# Fitting a minibinder to a leucine-rich repeat protein

The target is a leucine-rich repeat protein from Perkinsela sp. CCAP 1560/4, or possibly one domain of it: MKIVKMCRNALSGTIQLADLPGKMEVVDISFNNLIGCLDLDRLPATVRTLYLRENKFTGEISLEHLPKCFKYLSLQNNQLSGTICLTFLPPAFQSLHLRKNNFEGSLNFTQLPNSISEMYLSENRFSGTVDLGNLPESMEDLDVGNNAISGTVREPLGLRAVFDGNDELTVERIE

The starting design is a 65-residue minibinder: MIEKKIEELLEKAKEEGYKEPPEEFLKEAKEALSEIIKKKGSNSDYMKFFYEFEDKLFKYLYENQ

This is the structural model for those sequences.
């Protein structure tokens, strides 16, 4: 496995994901002071894991061209913004951590890959309604708390779901 | 009790000498925290403590890279 870890080192400046070595599999540069934008369309095809937690990244990201083998993305606690498309996640994708950013727009959960296990999307500005009727059975955790989601959802069975902090959202309990 | 379970899981990771946590260890941790919360808390409480555990785990691993 090809792994780079340079975490909690007060690193500053920008990062160019396209310049990662072509055999890179795991990148973790969390807990630094990195700034600028992230171009996830330019990751090497071998990358399975990208952790850039707790930096100062800004701008929008695209999840539409992640490597086919990609499994784990954590960008929590940055200053990322814009909308997120969840309908092109790769077939092996398992884990999405986007908590504590400035993301906005609606969330489409109707085309998630059958490998998805967890999505932590709390403390953003996501809005609109959500459809939970066809979540994959692999889903274990879904946190959409503290957003601006609206409408009505039926509490899903068989997973740990959090909807708290969406003032216009009604959650119907089962029995 | 949940804080004690978090400490136990962190100590297990230290004893195993992980450089990065195995997927199975993270799954074990989630199930352990979920069982404790299931009796007395909510899914929101579970998420809070899991985030706390995960943050502490990765900070420990980063200090020893």
């Amino acid at each position: 496995m090809k792994i780079v870890k340079m975490c909690r080192n007060a690193l500053s400046g920008t990062i160019q994901l396209a310049d990662l070595p072509g055999k890179m599999e795991v990148v973790d540069i969390s807990f630094n002071n990195l700034i600028g934008c992230l171009d996830l369309d330019r990751l090497p095809a071998t990358v399975r894991t990208l952790y850039l937690r707790e930096n100062k990244f800004t701008g929008e990201i695209s999840l539409e061209h992640l490597p086919k083998c990609f499994k784990y993305l954590s960008l929590q606690n940055n200053q990322l913004s814009g909308t997120i498309c969840l309908t092109f996640l790769p077939p092996a994708f398992q884990s999405l951590h986007l908590r504590k950013n400035n993301f906005e727009g609606s969330l489409n959960f109707t085309q998630l890959p059958n490998s998805i296990s967890e999505m932590y999307l709390s403390e953003n500005r996501f809005s609109g309604t959500v459809d939970l009727g066809n979540l994959p059975e692999s889903m274990e955790d879904l946190d959409v708390g503290n957003n601006a989601i609206s409408g009505t959802v039926r509490e899903p069975l068989g997973l740990r779901a959090v909807f708290d902090g969406n003032d216009e959202l009604t959650v119907e309990r089962i029995e | 009790m949940i804080e004690k379970k978090i400490e136990e899981l962190l100590e297990k990771a230290k004893e195993e000498g992980y450089k990065e946590p195995p997927e199975e260890f993270l799954k074990e941790a989630k199930e352990a925290l979920s069982e404790i919360i299931k009796k007395k808390g909510s899914n929101s409480d579970y998420m809070k403590f899991f985030y706390e555990f995960e943050d502490k785990l990765f900070k420990y691993l980063y200090e020893n890279q």

The site runs across the target's strands and adjoining loops. At one end are C7, R8, D28 and F31. The middle presents Y51, R53, R99 and Y120, and at the far end the acidic E118, D141, D143 and D164 lie near R160 and V162. The binder's third helix spans this surface.

All structures and binding outcomes here are computed, and none has been measured. Each mutant is made from the best design so far and compared with it.

## The tyrosines and core of helix 3

The first mutant combines Y51I and Y62K. Binder Y51 rests on target R99 and Y120 and hydrogen-bonds to D143. Binder Y62 lies against target C7, R8, D28, S30 and F31, with a hydrogen bond to D28. Put simply, the pair is predicted to make the binder stick far less tightly. No reliable bound arrangement emerges. Losing both rings probably removes important packing, though their effects cannot be separated.

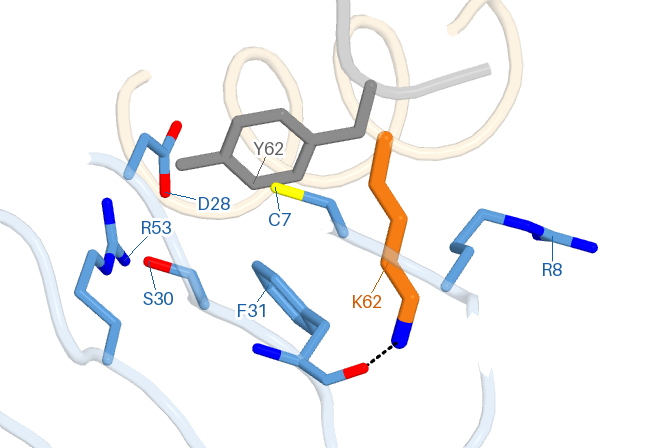
Y62K, with the old side chain in gray, the new one in orange, and target residues including C7, D28 and F31 in blue. These views use one predicted model apiece and draw its polar contacts as dashes; the text follows the consensus of the predictions, so the two can differ.

Y46Q replaces a binder tyrosine that touches target R160 and hydrogen-bonds to D141. If tested, it should come out about level with the best design so far. The glutamine gives up D141 but hydrogen-bonds to R160, and a few contacts change elsewhere. These exchanges may cancel out, and the mutation is not kept.

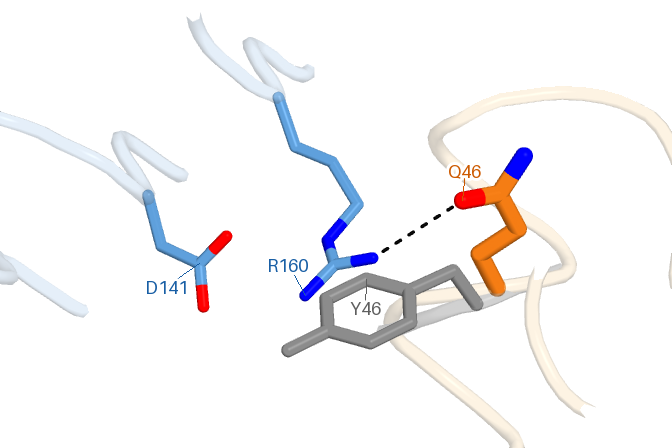
Y46Q beside target D141 and R160.

M47S comes with E54L. Binder M47 sits among target Y120, D141, D143, R160 and V162, while binder E54 forms a salt bridge with target R53. The calculations indicate that the pair strongly disfavors complex formation. The binder cannot be placed with confidence. Serine is much smaller than methionine and leucine cannot pair with a charge, so either change could be responsible.

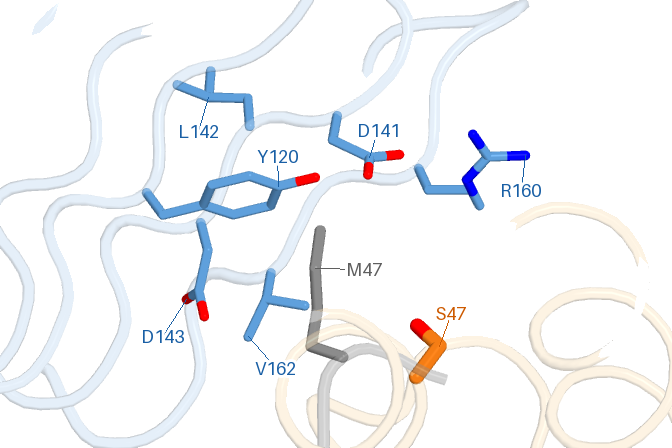
M47S, laid onto the earlier design's pose, near target Y120, D141, D143 and V162.

M47Q and Y62K alter that same methionine and the binder tyrosine covering target C7, D28 and F31. The modelled result is a far looser grip, with no dependable pose to inspect. Putting polar side chains at both packing sites may be more than the interface can absorb.

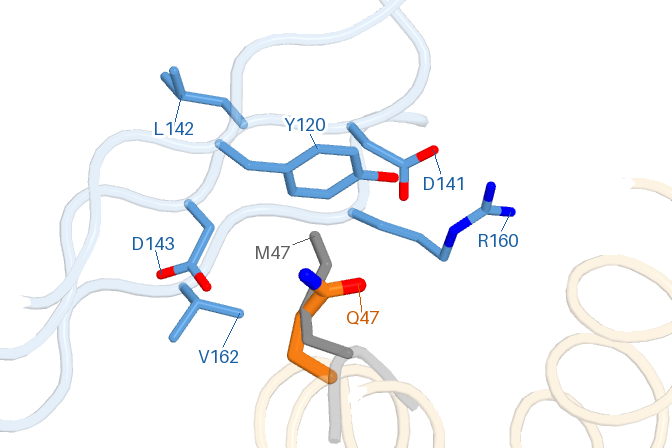
M47Q among target Y120, D141, D143, R160 and V162.

## Along the aromatic contacts and the acidic patch

K59V shortens a binder lysine that leans on target F31. In a test, it should roughly tie with the best design so far. Valine only grazes target R8, which suggests that the lysine's contact with F31 contributes little. The lysine stays.

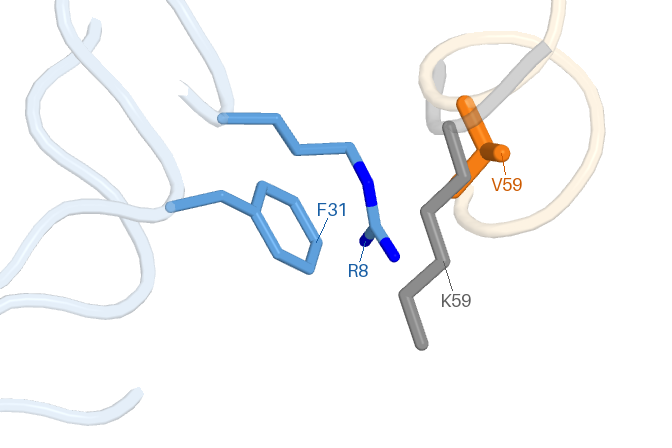
K59V near target R8 and F31.

Y46M and F50Y change binder rings that touch target D141 and R160, and target Y120, respectively. By calculation, the pair disfavors binding. M46 retains R160 but loses the hydrogen bond to D141, and Y50 scarcely reaches Y120. Binder M47 also loses contact with target D141, D143 and R160, so the whole patch seems to loosen.

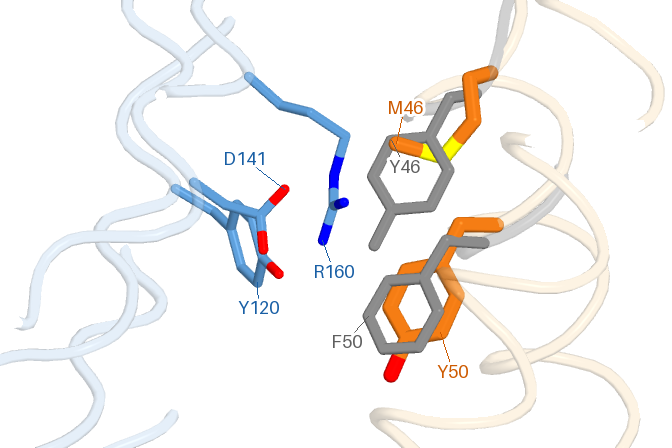
Y46M and F50Y with target Y120, D141 and R160.

Y51W enlarges the binder ring that meets target R99 and Y120 and hydrogen-bonds to D143. This binder is expected to stick less tightly. Tryptophan keeps the packing but loses the hydrogen bond, and binder M47 separates from target R160. The bulkier ring may fit less comfortably here.

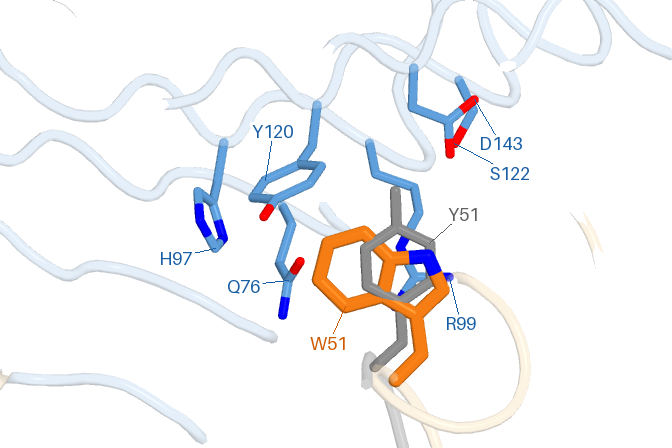
Binder Y51W amid target H97, R99, Y120 and D143.

K30Q is paired with Y51R. Binder K30, on helix 2, forms salt bridges with target E118 and D141, and binder Y51 supplies the ring against R99 and Y120. If tested, this mutant should fall far behind the best design so far. Its placement on the target is uncertain. Plausibly, it suffers both from losing the salt bridges and from bringing a positive charge near target R99.

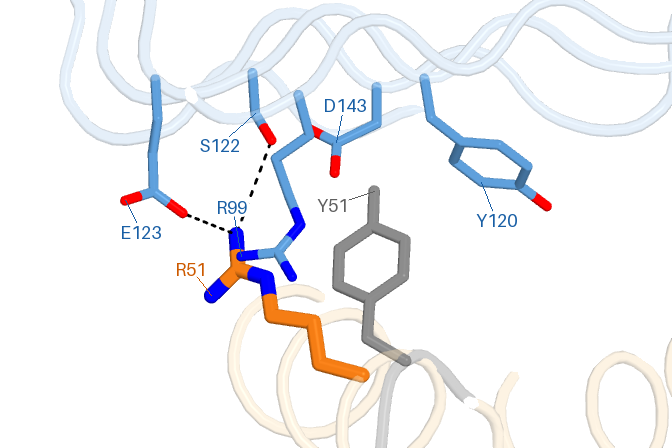
Binder Y51R near target R99, Y120, E123 and D143.

N43E changes a binder asparagine that touches target R160 and hydrogen-bonds to the backbone of A161. The calculations indicate a less favorable complex. Glutamate still touches R160, but the backbone bond disappears, perhaps because a carboxylate cannot donate a hydrogen bond as an amide can.

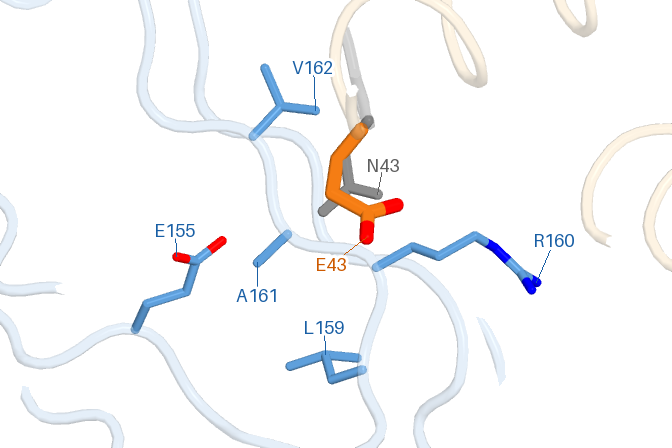
N43E beside target E155, R160 and A161.

K30H and Y46W replace the binder lysine that bridges target E118 and D141 and the tyrosine that meets D141 and R160. In short, predicted binding is far weaker. No trustworthy pose is available to explain why, although a mostly neutral histidine and a larger ring may both suit the acidic patch poorly.

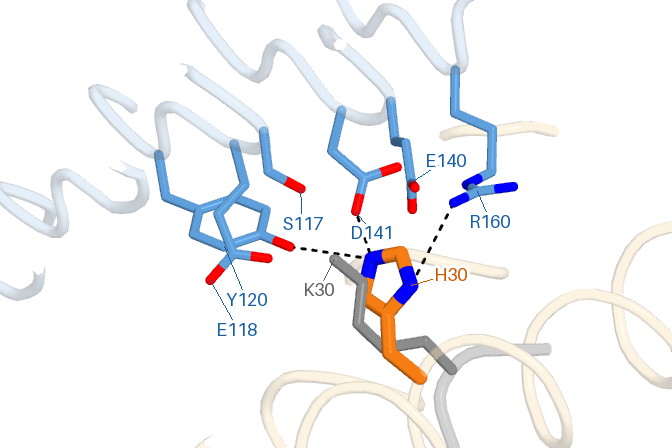
K30H facing target E118, E140, D141 and R160.

Y51F removes only the hydroxyl with which binder Y51 bonds to target D143. It should test about even with the best design so far. The ring still lies on target R99 and Y120, though binder E54 loses its salt bridge to target R53. Set beside the tryptophan result, this suggests that ring shape matters more than the hydrogen bond. The starting design remains in place.

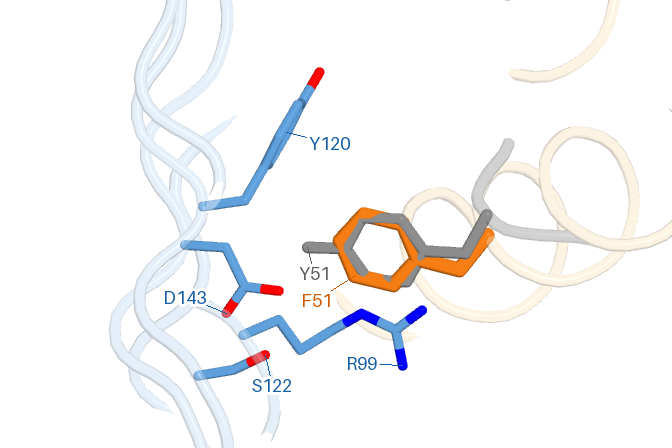
Binder Y51F against target R99, Y120 and D143.

## The two ends of helix 3

F25M comes with S44K. Binder F25, on helix 2, has no steady contact with the target, while binder S44 touches target V162 and hydrogen-bonds to D164. The calculations indicate that the pair favors complex formation, and both mutations are carried forward.

M25 still makes no lasting contact, K44 lies against target D164, and the binder shifts. Its own K5, on helix 1, takes over the salt bridges to target E118 and D141 from K30 and hydrogen-bonds to target Y120. Recruiting helix 1 may explain the gain, but neither mutation can be credited alone.

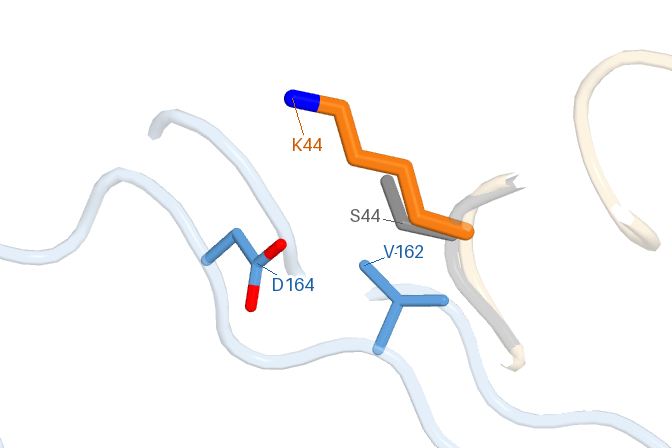
S44K beside target V162 and D164.

Y62M replaces the binder ring that covers target C7, R8, S30 and F31 and now hydrogen-bonds to D28 and R53. Put simply, the binder is predicted to stick more tightly, and this becomes the best design so far. Methionine settles against target M6, C7, D28 and F31, while binder E16 and Q65 gain contacts with target K5. A flexible, nonpolar side chain may fit this patch well enough to outweigh the lost hydrogen bonds.

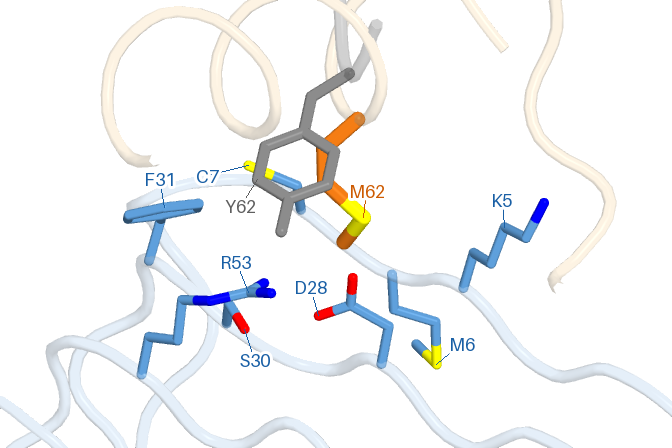
Y62M among target M6, C7, D28 and F31.

## Charge and packing across the strands

E54D shortens the binder glutamate that pairs with target R53. If tested, it should come out far behind the best design so far. Aspartate keeps that salt bridge. Elsewhere, binder K59 loses a bridge to the target's own E54, while other contacts form. The contacts do not readily explain so large a drop.

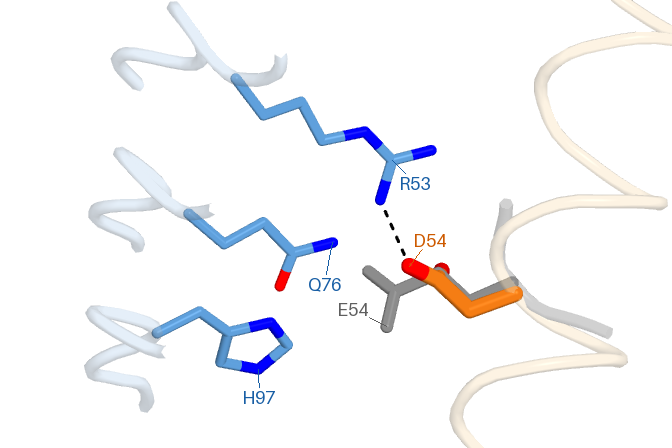
Binder E54D near target R53, Q76 and H97.

N43D and M47R change the binder asparagine bonded to the backbone of target A161 and the methionine lying between target Y120 and V162. The computed effect is to disfavor the complex. R47 gains a salt bridge with target D141, but D43 loses the backbone bond and sits near the like-charged target E155. Binder K12 also loses its bridge to target E118. These costs may exceed whatever arginine adds.

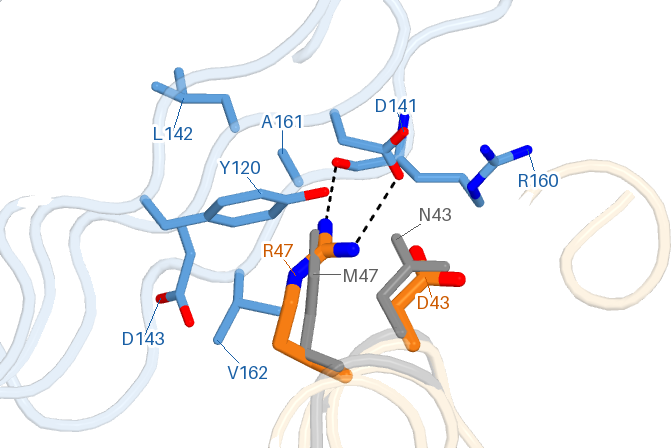
M47R and N43D with target Y120, D141, D143, R160 and A161.

L9F accompanies M62K. Binder L9, on helix 1, makes no consistent contact with the target, whereas M62 touches target M6, C7, D28 and F31. This mutant is expected to hold on far less tightly. F9 stays out of the interface, and K62 forms a salt bridge with target D28 but loses M6. A charge may be a poor substitute for nonpolar packing here, although F9 could also disturb the binder's fold.

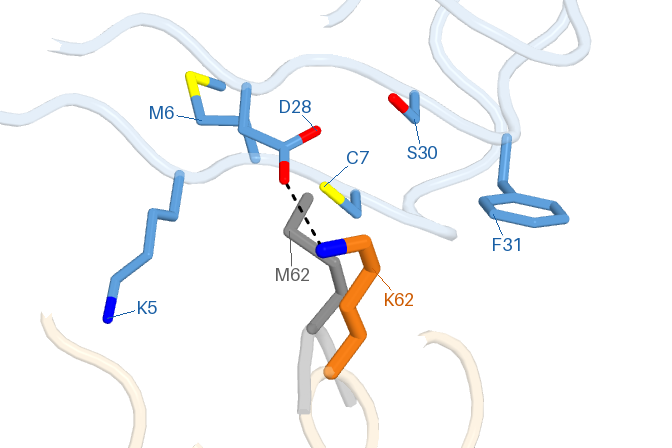
M62K near target M6, C7, D28 and F31.

F58Q replaces the binder ring resting on target F31 and R53. In a test, it should trail the best design so far by a wide margin. Glutamine touches the same residues, but the pose shifts, and binder K5 yields its bridges with target E118 and D141 to K30. The broad, flat ring probably helps hold the binder in its more favorable orientation.

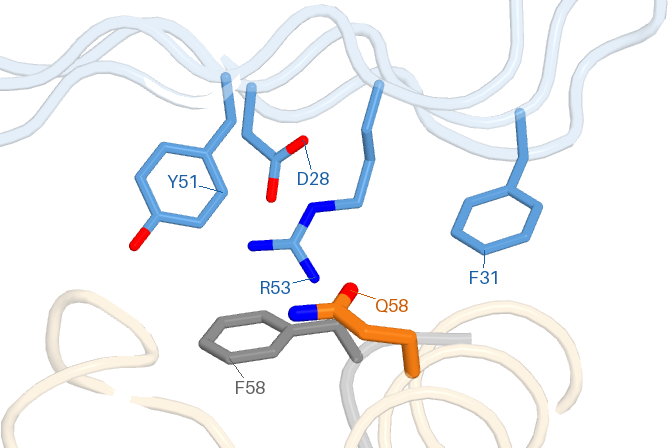
F58Q beside target F31, Y51 and R53.

## The end of helix 1 and the edges of the site

E16A is combined with M47S. Binder E16 touches target V26, T49 and Y51, hydrogen-bonds to that tyrosine, and makes a backbone hydrogen bond with target K5. Binder M47 still contacts target Y120, D141, D143, R160 and V162. The calculations indicate that the pair favors complex formation, and both mutations are kept.

A16 only brushes the target, and S47 hydrogen-bonds to target D143, which binder Y51 releases. On helix 1, binder K12 and E15 gain hydrogen bonds to target S95 and Y72, respectively. Smaller side chains may let the helices seat better, though the credit cannot be divided. The result also hints that E54L was the larger problem in the earlier M47S mutant, albeit in a different background.

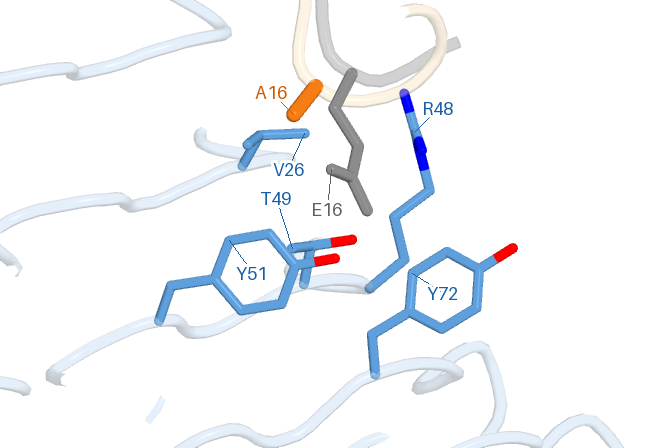
E16A near target V26, T49, Y51 and Y72.

G17D comes with E63K. Binder G17, in a loop, makes a backbone hydrogen bond with target K5, and binder E63 forms a salt bridge with target R8. The prediction is much weaker binding, and no convincing bound structure appears. Lysine may repel R8, and aspartate may restrict a turn that glycine allows, but neither effect is isolated.

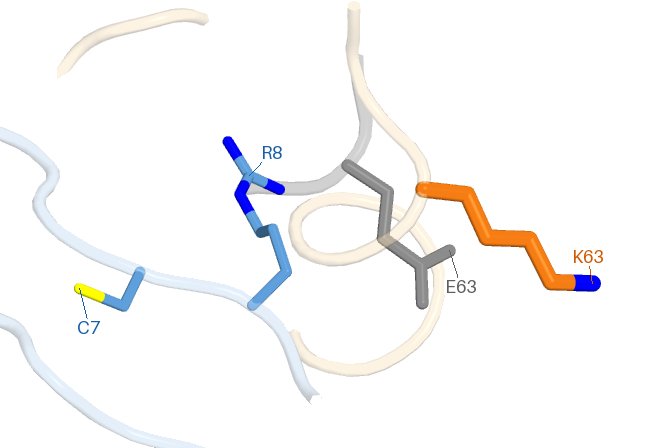
E63K beside target C7 and R8.

## What the target wants from a binder

The best design overall carries E16A, F25M, S44K, M47S and Y62M. Its interface is modelled with confidence, and it is predicted to bind far better than the starting design.

Its sequence is: MIEKKIEELLEKAKEAGYKEPPEEMLKEAKEALSEIIKKKGSNKDYSKFFYEFEDKLFKYLMENQ

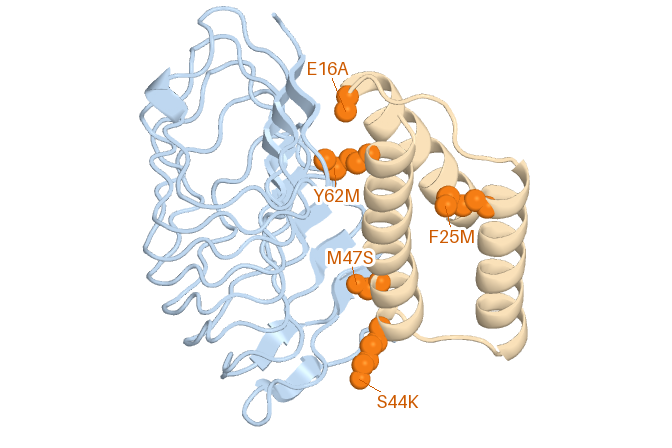
The final complex, with the target in pale blue, the binder in pale orange, and side chains that differ from the start as orange spheres.

The predictions favor a binder whose third helix lays packing side chains across the site. That means tyrosine or phenylalanine at position 51 against target R99 and Y120, phenylalanine at 58 against target Y51 and R53, and methionine at 62 against target C7, D28 and F31.

Around these, the favored design places polar partners: asparagine at 43 for the backbone of target A161, glutamate at 54 for R53, and glutamate at 63 for R8. Serine at 47 reaches target D143 and is favored together with alanine at 16, just as lysine at 44 is favored together with methionine at 25. On helix 1, binder K5 and K12 supply positive charge to the target's acidic patch around E118. Binder positions 46 and 59 look more forgiving, accepting glutamine and valine, respectively.

The predictions argue against glutamate at binder position 43, tryptophan at 51, aspartate at 54 and glutamine at 58. Lysine at 62 also fares badly in every combination tried. Even on this highly charged surface, a salt bridge alone seems insufficient, and the modelled interface does best when a side chain's length and shape fit as well as its charge.